# Side-chain substitutions in a minibinder against a Nitrososphaerota peroxiredoxin

The target was a thioredoxin-dependent peroxiredoxin from Nitrososphaerota, a member of an enzyme family that reduces peroxides.

Target sequence, possibly one domain of the protein: MEVGDICPDFSLPSTRGEFRLGTRLGKNRYIILYFYPKDNTPGCTSEACSFRDNMGVLTRCGAEVYGISTDDIKSHEKFAQKYNLTFPLLSDKNGEISRLFDAYNSLFKTAKRKTFIISPEGRIVKIIDGVKPDEHVKLAIEFLEREVQRST

Starting sequence of the 93-residue minibinder: GYTDADVEMWLEEAGGNPEKTMDMMIEDYGQEEFDKIKDKKEAKKVAKKYAKLKKKYLKKIRKEVKKNKGFSKKELIKLFKKLADDFIKELKQ

Co-folded model of the target and the binder:
Amino acid sequence: MEVGDICPDFSLPSTRGEFRLGTRLGKNRYIILYFYPKDNTPGCTSEACSFRDNMGVLTRCGAEVYGISTDDIKSHEKFAQKYNLTFPLLSDKNGEISRLFDAYNSLFKTAKRKTFIISPEGRIVKIIDGVKPDEHVKLAIEFLEREVQRST
Amino acid sequence: GYTDADVEMWLEEAGGNPEKTMDMMIEDYGQEEFDKIKDKKEAKKVAKKYAKLKKKYLKKIRKEVKKNKGFSKKELIKLFKKLADDFIKELKQ
């Protein structure tokens, strides 16, 4: 999956009911899908809290944030409650969506740490991979701020 | 390397179980190392090594806990960090 590709539609359970990507697109909304290995681990907690702490900036840029891992919904609910996460967490228990995004580790049966930014038109416009957890949020903000500046 | 706070987080998530704590730490290190590997041949080699080393280090923590039932929390955290660091060094060799 590459920048410029049409993002495939999909559905997953989430901490806020069933998520369907297609219903979130349009109206100048960017979608941030960030895949992460596992709830309640240091790197994943730091990344989730960083997204939480930067929701003001991200919302002003017209972005919605969704986290995805292979943990079940019960784990996600506890994780979100413990760290007061302000965005939904999606459960990809069988790893099907993680595979679709080239973000699945078959040895560990977990998602890789990989972030996709999807345009309002449904295209992948940014892929963040191969960097430390805290860099994902920083690079997402930098990209979106440039996108907003370009549109105005 | 992991900080004391990192290890405490895993220990809490593991319900205080030392073997499960070590398993979670090994898995995190293993996945981080694996995700860096681009070459398929190297990945297969490391996967075999990971499986062997996982068994070895889970056995090590099991033995250490049986030997010393009076570990303080600080001592246990130190042991986890040492074993996890040794694990990743061996995996990278």

The site combined helical and loop surfaces. Binder helix 1 lay against target N40, T41, P42 and T45 and reached target K82. Binder helix 2 met target P37 and the target loop spanning N105 to R113, which binder helix 3 also touched.

All structures and binding outcomes were predicted by computer, and none was measured. Each candidate was compared with the parent sequence, meaning the best design up to that point. Residues belong to the binder unless identified as the target's.

## 1. D6I and Y50L

D6 in helix 1 had rested on target P42, and Y50 in helix 3 on target F108. Replacing them with isoleucine and leucine brought a large predicted loss. The binder could no longer be placed with confidence, so no new contacts could be read, and neither substitution could be singled out.

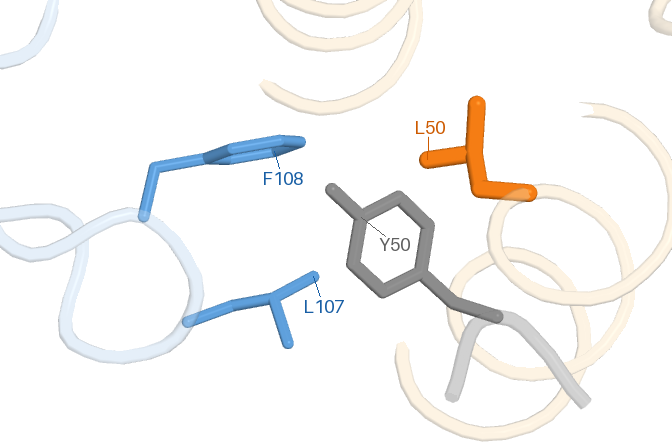
Y50L beside target L107 and F108, with the old side chain in gray, the new one in orange and target residues in blue. The close-ups each come from a single predicted structure, whose polar contacts are dashed; the text goes by what most predictions agree on, which may be fewer bonds.

## 2. G30V and Y50H

G30 in helix 2 had only grazed target F108, against which Y50 lay. The candidate ranked lower. Both V30 and H50 contacted target F108, so reaching that ring was not sufficient. Branched valine may have suited the helix poorly, or histidine may have made a smaller, more polar partner than tyrosine.

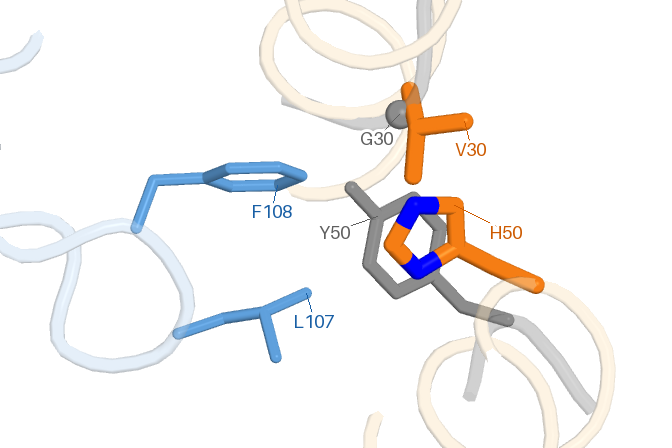
Y50H and G30V with target L107 and F108.

## 3. M9G and Y50F

In helix 1, M9 had stretched across target T41, P42 and T45, while Y50 met target F108 from helix 3. A large predicted loss followed. F50 preserved the aromatic contact, but G9 made no lasting contact. E12 also lost its salt bridge to target K82, and E13 left target N40. The damage thus seemed to center on helix 1, where glycine removed a nonpolar side chain and may have loosened the backbone.

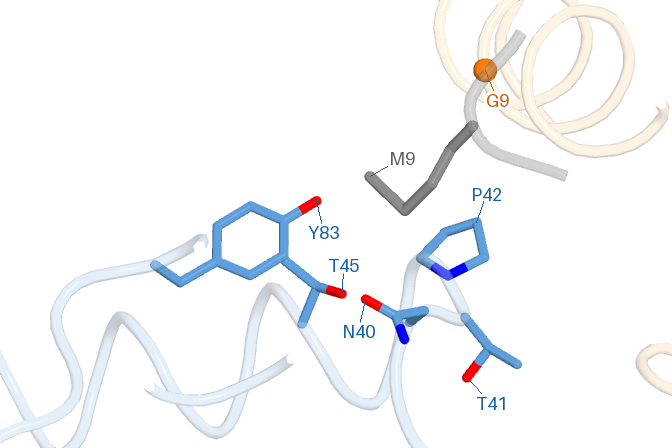
M9G with target N40, T41, P42, T45 and Y83.

## 4. D6E and E13Q

D6 had touched target P42, and E13, also in helix 1, target N40. This pair ranked below the parent sequence. E6 and Q13 kept those partners, Q13 added a hydrogen bond to the backbone of target N40, and F34 reached target N105. However, the salt bridge from E12 to target K82 disappeared, which may have outweighed the additions.

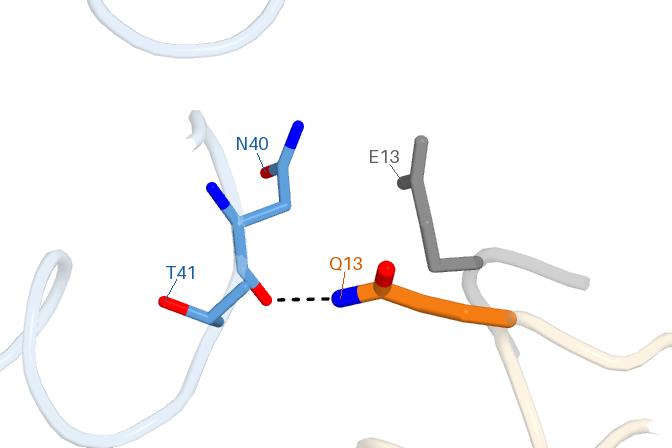
E13Q beside target N40 and T41.

## 5. M9K and G30M

M9 had covered target T41, P42 and T45, whereas G30 had scarcely reached target F108. The candidate ranked far lower. K9 merely brushed target N40, T45 and Y83. M30 settled against target F108, but F34 lost that contact, and Q31 lost its hydrogen bond to the backbone of target A111. Charged lysine was probably a poor replacement for methionine, and the bulk of M30 may have displaced its neighbors.

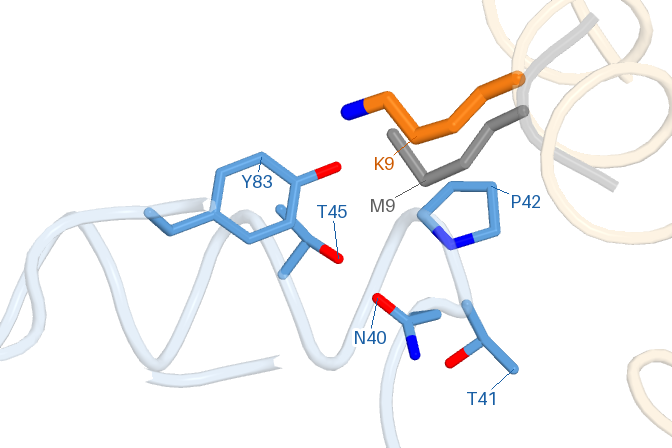
M9K with target N40, T41, P42, T45 and Y83.

## 6. A5S and D35N

A5 in helix 1 had no regular partner, while D35 in helix 2 hydrogen-bonded to target N105 and leaned on target K112. The ranking hardly moved, and the starting design remained the parent sequence. S5 stayed free of the target and N35 reproduced the aspartate's contacts, suggesting that the charge was dispensable. The hydrogen bond from Q31 to the backbone of target A111 vanished without evident cost.

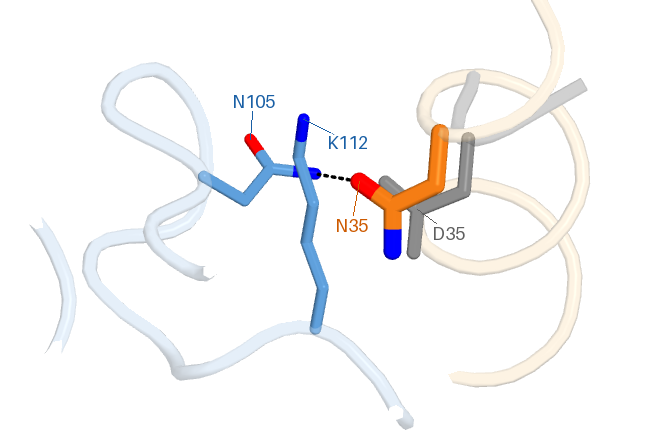
D35N with target N105 and K112.

## 7. G30A and V46F

G30 had made glancing contact with target F108, and V46 in helix 3 had not engaged the target consistently. Together the substitutions gave a predicted gain, and both entered the parent sequence.

A30 now sat against target F108, and F46 skimmed target L107. A47 also met target L107, F34 met target N105, and Q31 gained a backbone hydrogen bond with target N105 while losing its bond to target A111. Alanine favors helices and may have filled a small gap, while phenylalanine may have helped seat helix 3 against the loop. Their contributions were not separated.

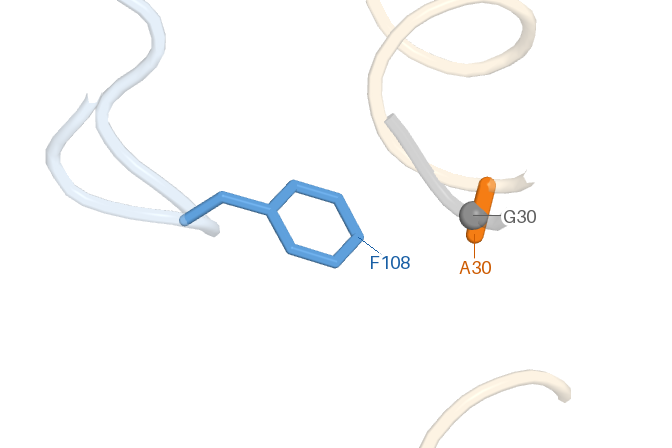
G30A beside target F108.

## 8. D35N and K52R

In the new parent sequence, D35 still contacted target N105 and K112, and K52 in helix 3 lacked a stable partner. The candidate ranked about level and was not retained. N35 kept the hydrogen bond and packing of aspartate, and R52 found no partner, consistent with an essentially unaltered interface.

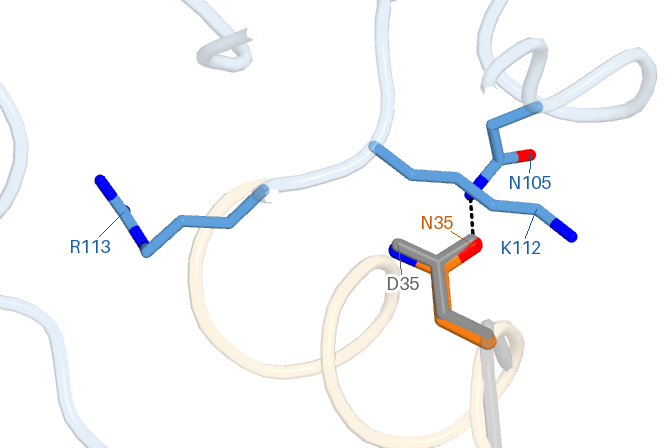
D35N with target N105, K112 and R113.

## 9. D35N and A43R

The same substitution opposite target N105 and K112 was paired with one at A43, a helix 3 residue without persistent target contact. Neither a gain nor a loss was predicted, and the parent sequence stood. N35 again behaved like aspartate, and the longer R43 did not engage the target, which probably explained the tie.

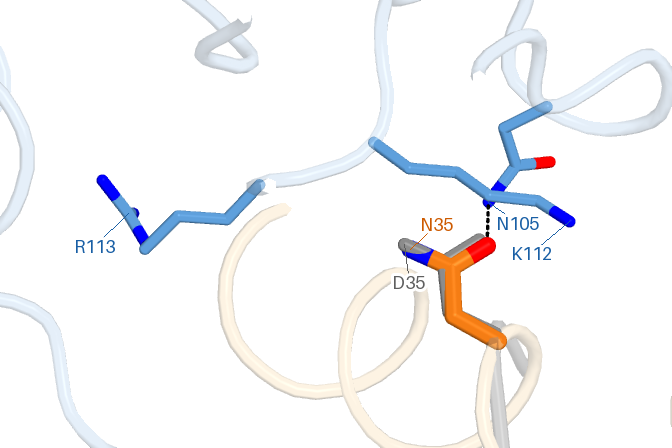
D35N opposite target N105, K112 and R113.

## 10. D35N and K69P

Here D35, next to target N105 and K112, changed together with K69, a binder loop residue outside the interface. The rank was much the same, so neither substitution was kept. N35 held the existing contacts and added packing against target N105, while P69 stayed off the target. The loop apparently tolerated proline.

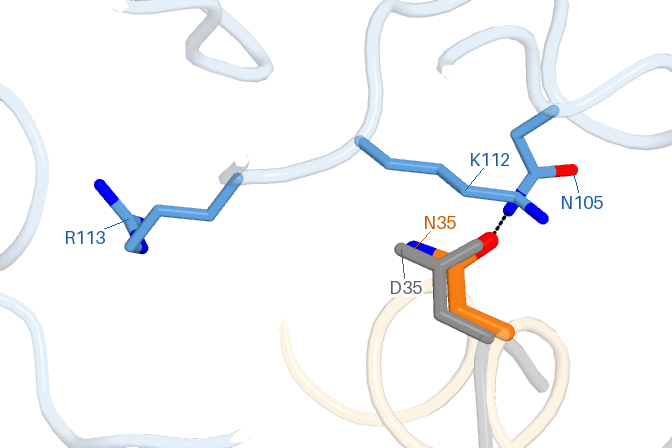
D35N near target N105, K112 and R113.

## 11. E13R and E27D

E13 had lain against target N40, and E27 in helix 2 against target F108. The predicted loss was large. Both new residues kept those partners and W10 gained target T41, but D6 left target P42, and M9 left target T41 and T45. Bulky arginine may have shifted helix 1, or the shorter aspartate may have altered how the binder sat.

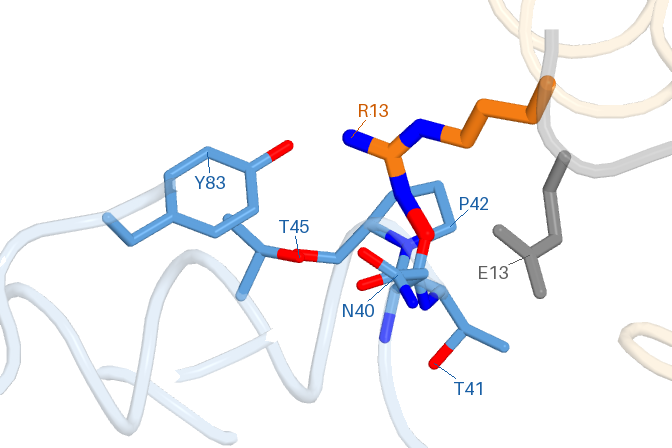
E13R with target N40, T41, P42, T45 and Y83.

## 12. M9A and E13S

M9 had spanned target T41, P42 and T45, with E13 alongside on target N40. Shortening both lowered the rank. A9 had no consistent contact, and S13 only just reached target N40. Because alanine suits a helix well, the result suggested that side-chain reach mattered here, although serine could have shared responsibility.

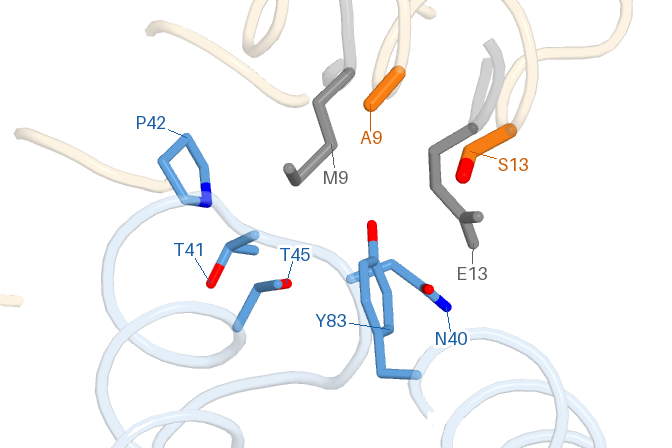
M9A and E13S with target N40, T41, P42, T45 and Y83.

## 13. Q31F and D35I

Q31 in helix 2 had packed against target P37 and F108, with a hydrogen bond to target T110 and a backbone hydrogen bond with target N105. D35 had bonded to target N105 and touched target K112. The candidate ranked far below the parent sequence. F31 contacted target P37, N105, F108 and K112, but I35 only grazed target N105 and K112, and neither formed hydrogen bonds. Nonpolar bulk apparently could not replace polar pairing with this loop.

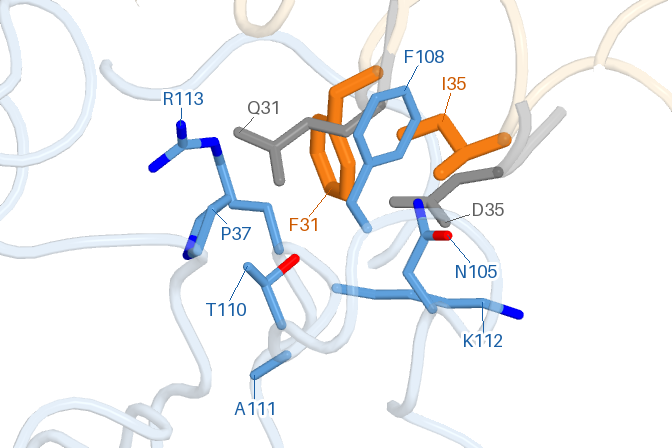
Q31F and D35I with target P37, N105, F108 and T110 through R113.

## 14. E12K and E32Q

Both glutamates had formed salt bridges, E12 in helix 1 with target K82 and E32 in helix 2 with target R113. The result was a predicted loss. Neither K12 nor Q32 maintained contact with the target. Reversing one charge and neutralizing the other probably removed useful attraction to these basic residues, in unknown proportions.

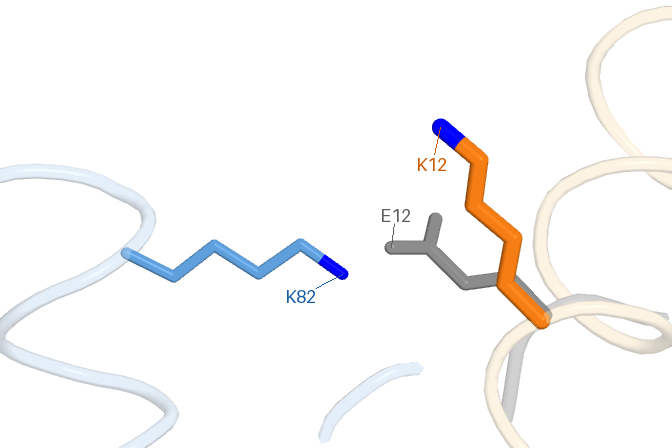
E12K beside target K82.

## 15. W10F and A43R

W10 in helix 1 had rested on target P42, and A43 had no regular partner. This candidate ranked higher and became the parent sequence. F10 lay against both target T41 and P42, while R43 lightly touched target S106. The smaller ring may have fitted this surface more closely. Since A43R had made little difference in candidate 9, W10F was the likelier contributor, although it was never tested alone.

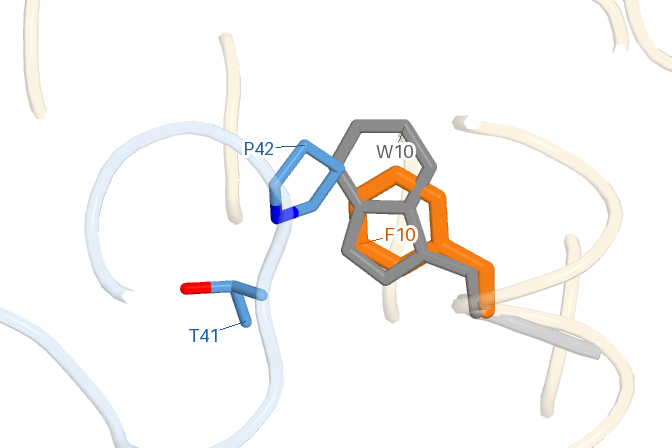
W10F with target T41 and P42.

## 16. E13K and A47S

E13 had contacted target N40, and A47 in helix 3 target L107. The prediction was essentially unchanged, and the pair was not carried forward. K13 lay along target K38 and N40 and hydrogen-bonded to the backbone of target D39, while S47 stayed on target L107. Position 13 thus seemed able to accept a positive charge, making charge alone an unlikely explanation for candidate 11.

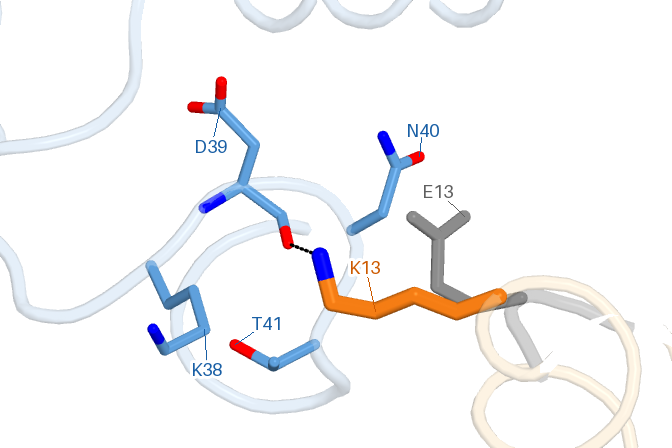
E13K with target K38, D39, N40 and T41.

## 17. R43Q and K52R

R43 had brushed target S106, and K52 had no sustained target contact. The candidate ranked alongside the parent sequence, which was kept. Neither Q43 nor R52 engaged the target, implying that the light contact with target S106 had contributed little.

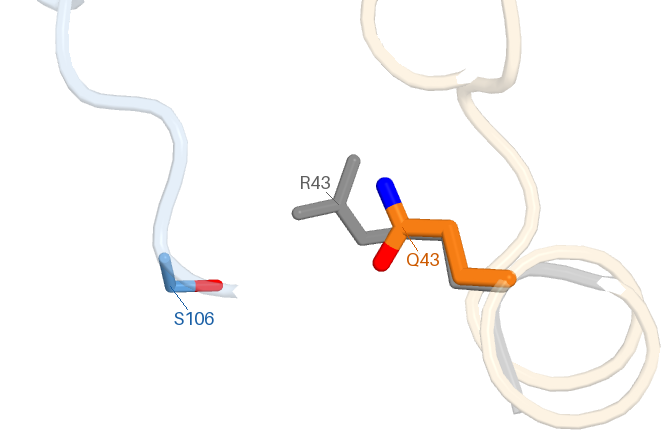
R43Q beside target S106.

## 18. F10V and D28S

F10 had covered target T41 and P42, and D28 in helix 2 had made marginal contact with target T41. A loss was predicted. V10 retained only target P42, whereas S28 grazed target T41 much as aspartate had. Valine was probably too short to replace the ring, although an effect of D28S could not be excluded.

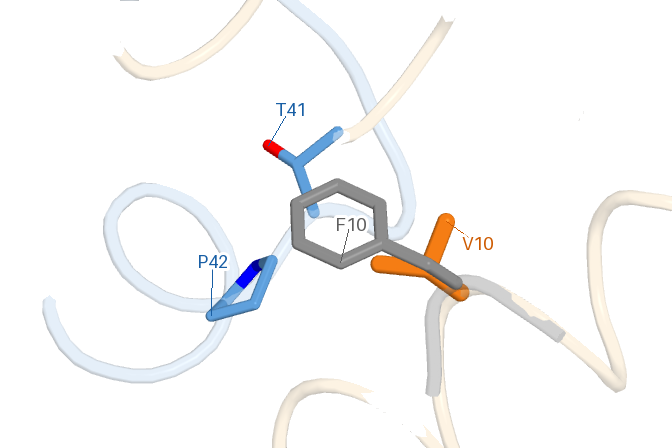
F10V with target T41 and P42.

## The final design and what the target favored

The best design was candidate 15, which carried W10F, G30A, A43R and V46F. It ranked far higher than the starting design, and its interface was predicted with confidence.

Final sequence: GYTDADVEMFLEEAGGNPEKTMDMMIEDYAQEEFDKIKDKKERKKFAKKYAKLKKKYLKKIRKEVKKNKGFSKKELIKLFKKLADDFIKELKQ

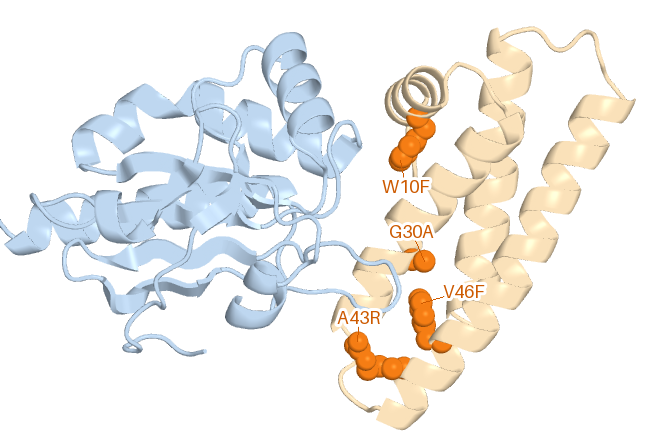
The final complex, with the target in pale blue, the binder in pale orange and side chains that differ from the start as orange spheres.

Around target T41, P42 and T45, the predictions favored a long nonpolar side chain at binder position 9 and a compact aromatic one at position 10. M9 and F10 filled these roles, flanked by D6 on target P42 and E13 on target N40.

Target L107 and F108 formed a second nonpolar patch. In the final model, A30, F34 and Y50 surrounded target F108, while F34, F46 and A47 met target L107. Alanine appeared to be the suitable size at position 30, since candidates with valine or methionine ranked lower. Every candidate replacing Y50 also ranked lower, always with a second substitution that might have been responsible.

Polar contacts bordered these patches. The predictions favored keeping Q31 bonded to target T110 and N105, and either aspartate or asparagine at position 35 for target N105. They also favored acidic E12 and E32 opposite target K82 and R113, and the final model paired E27 with target K38. Substitutions at positions 5, 43, 52 and 69 appeared to matter little.

Because substitutions came in pairs, these preferences remained inferences. On that basis, the predictions argued against small or charged residues at position 9, a short side chain at 10, bulk at 30, nonpolar replacements at 31 and 35, and any added contact that cost an existing salt bridge or the packing of helix 1.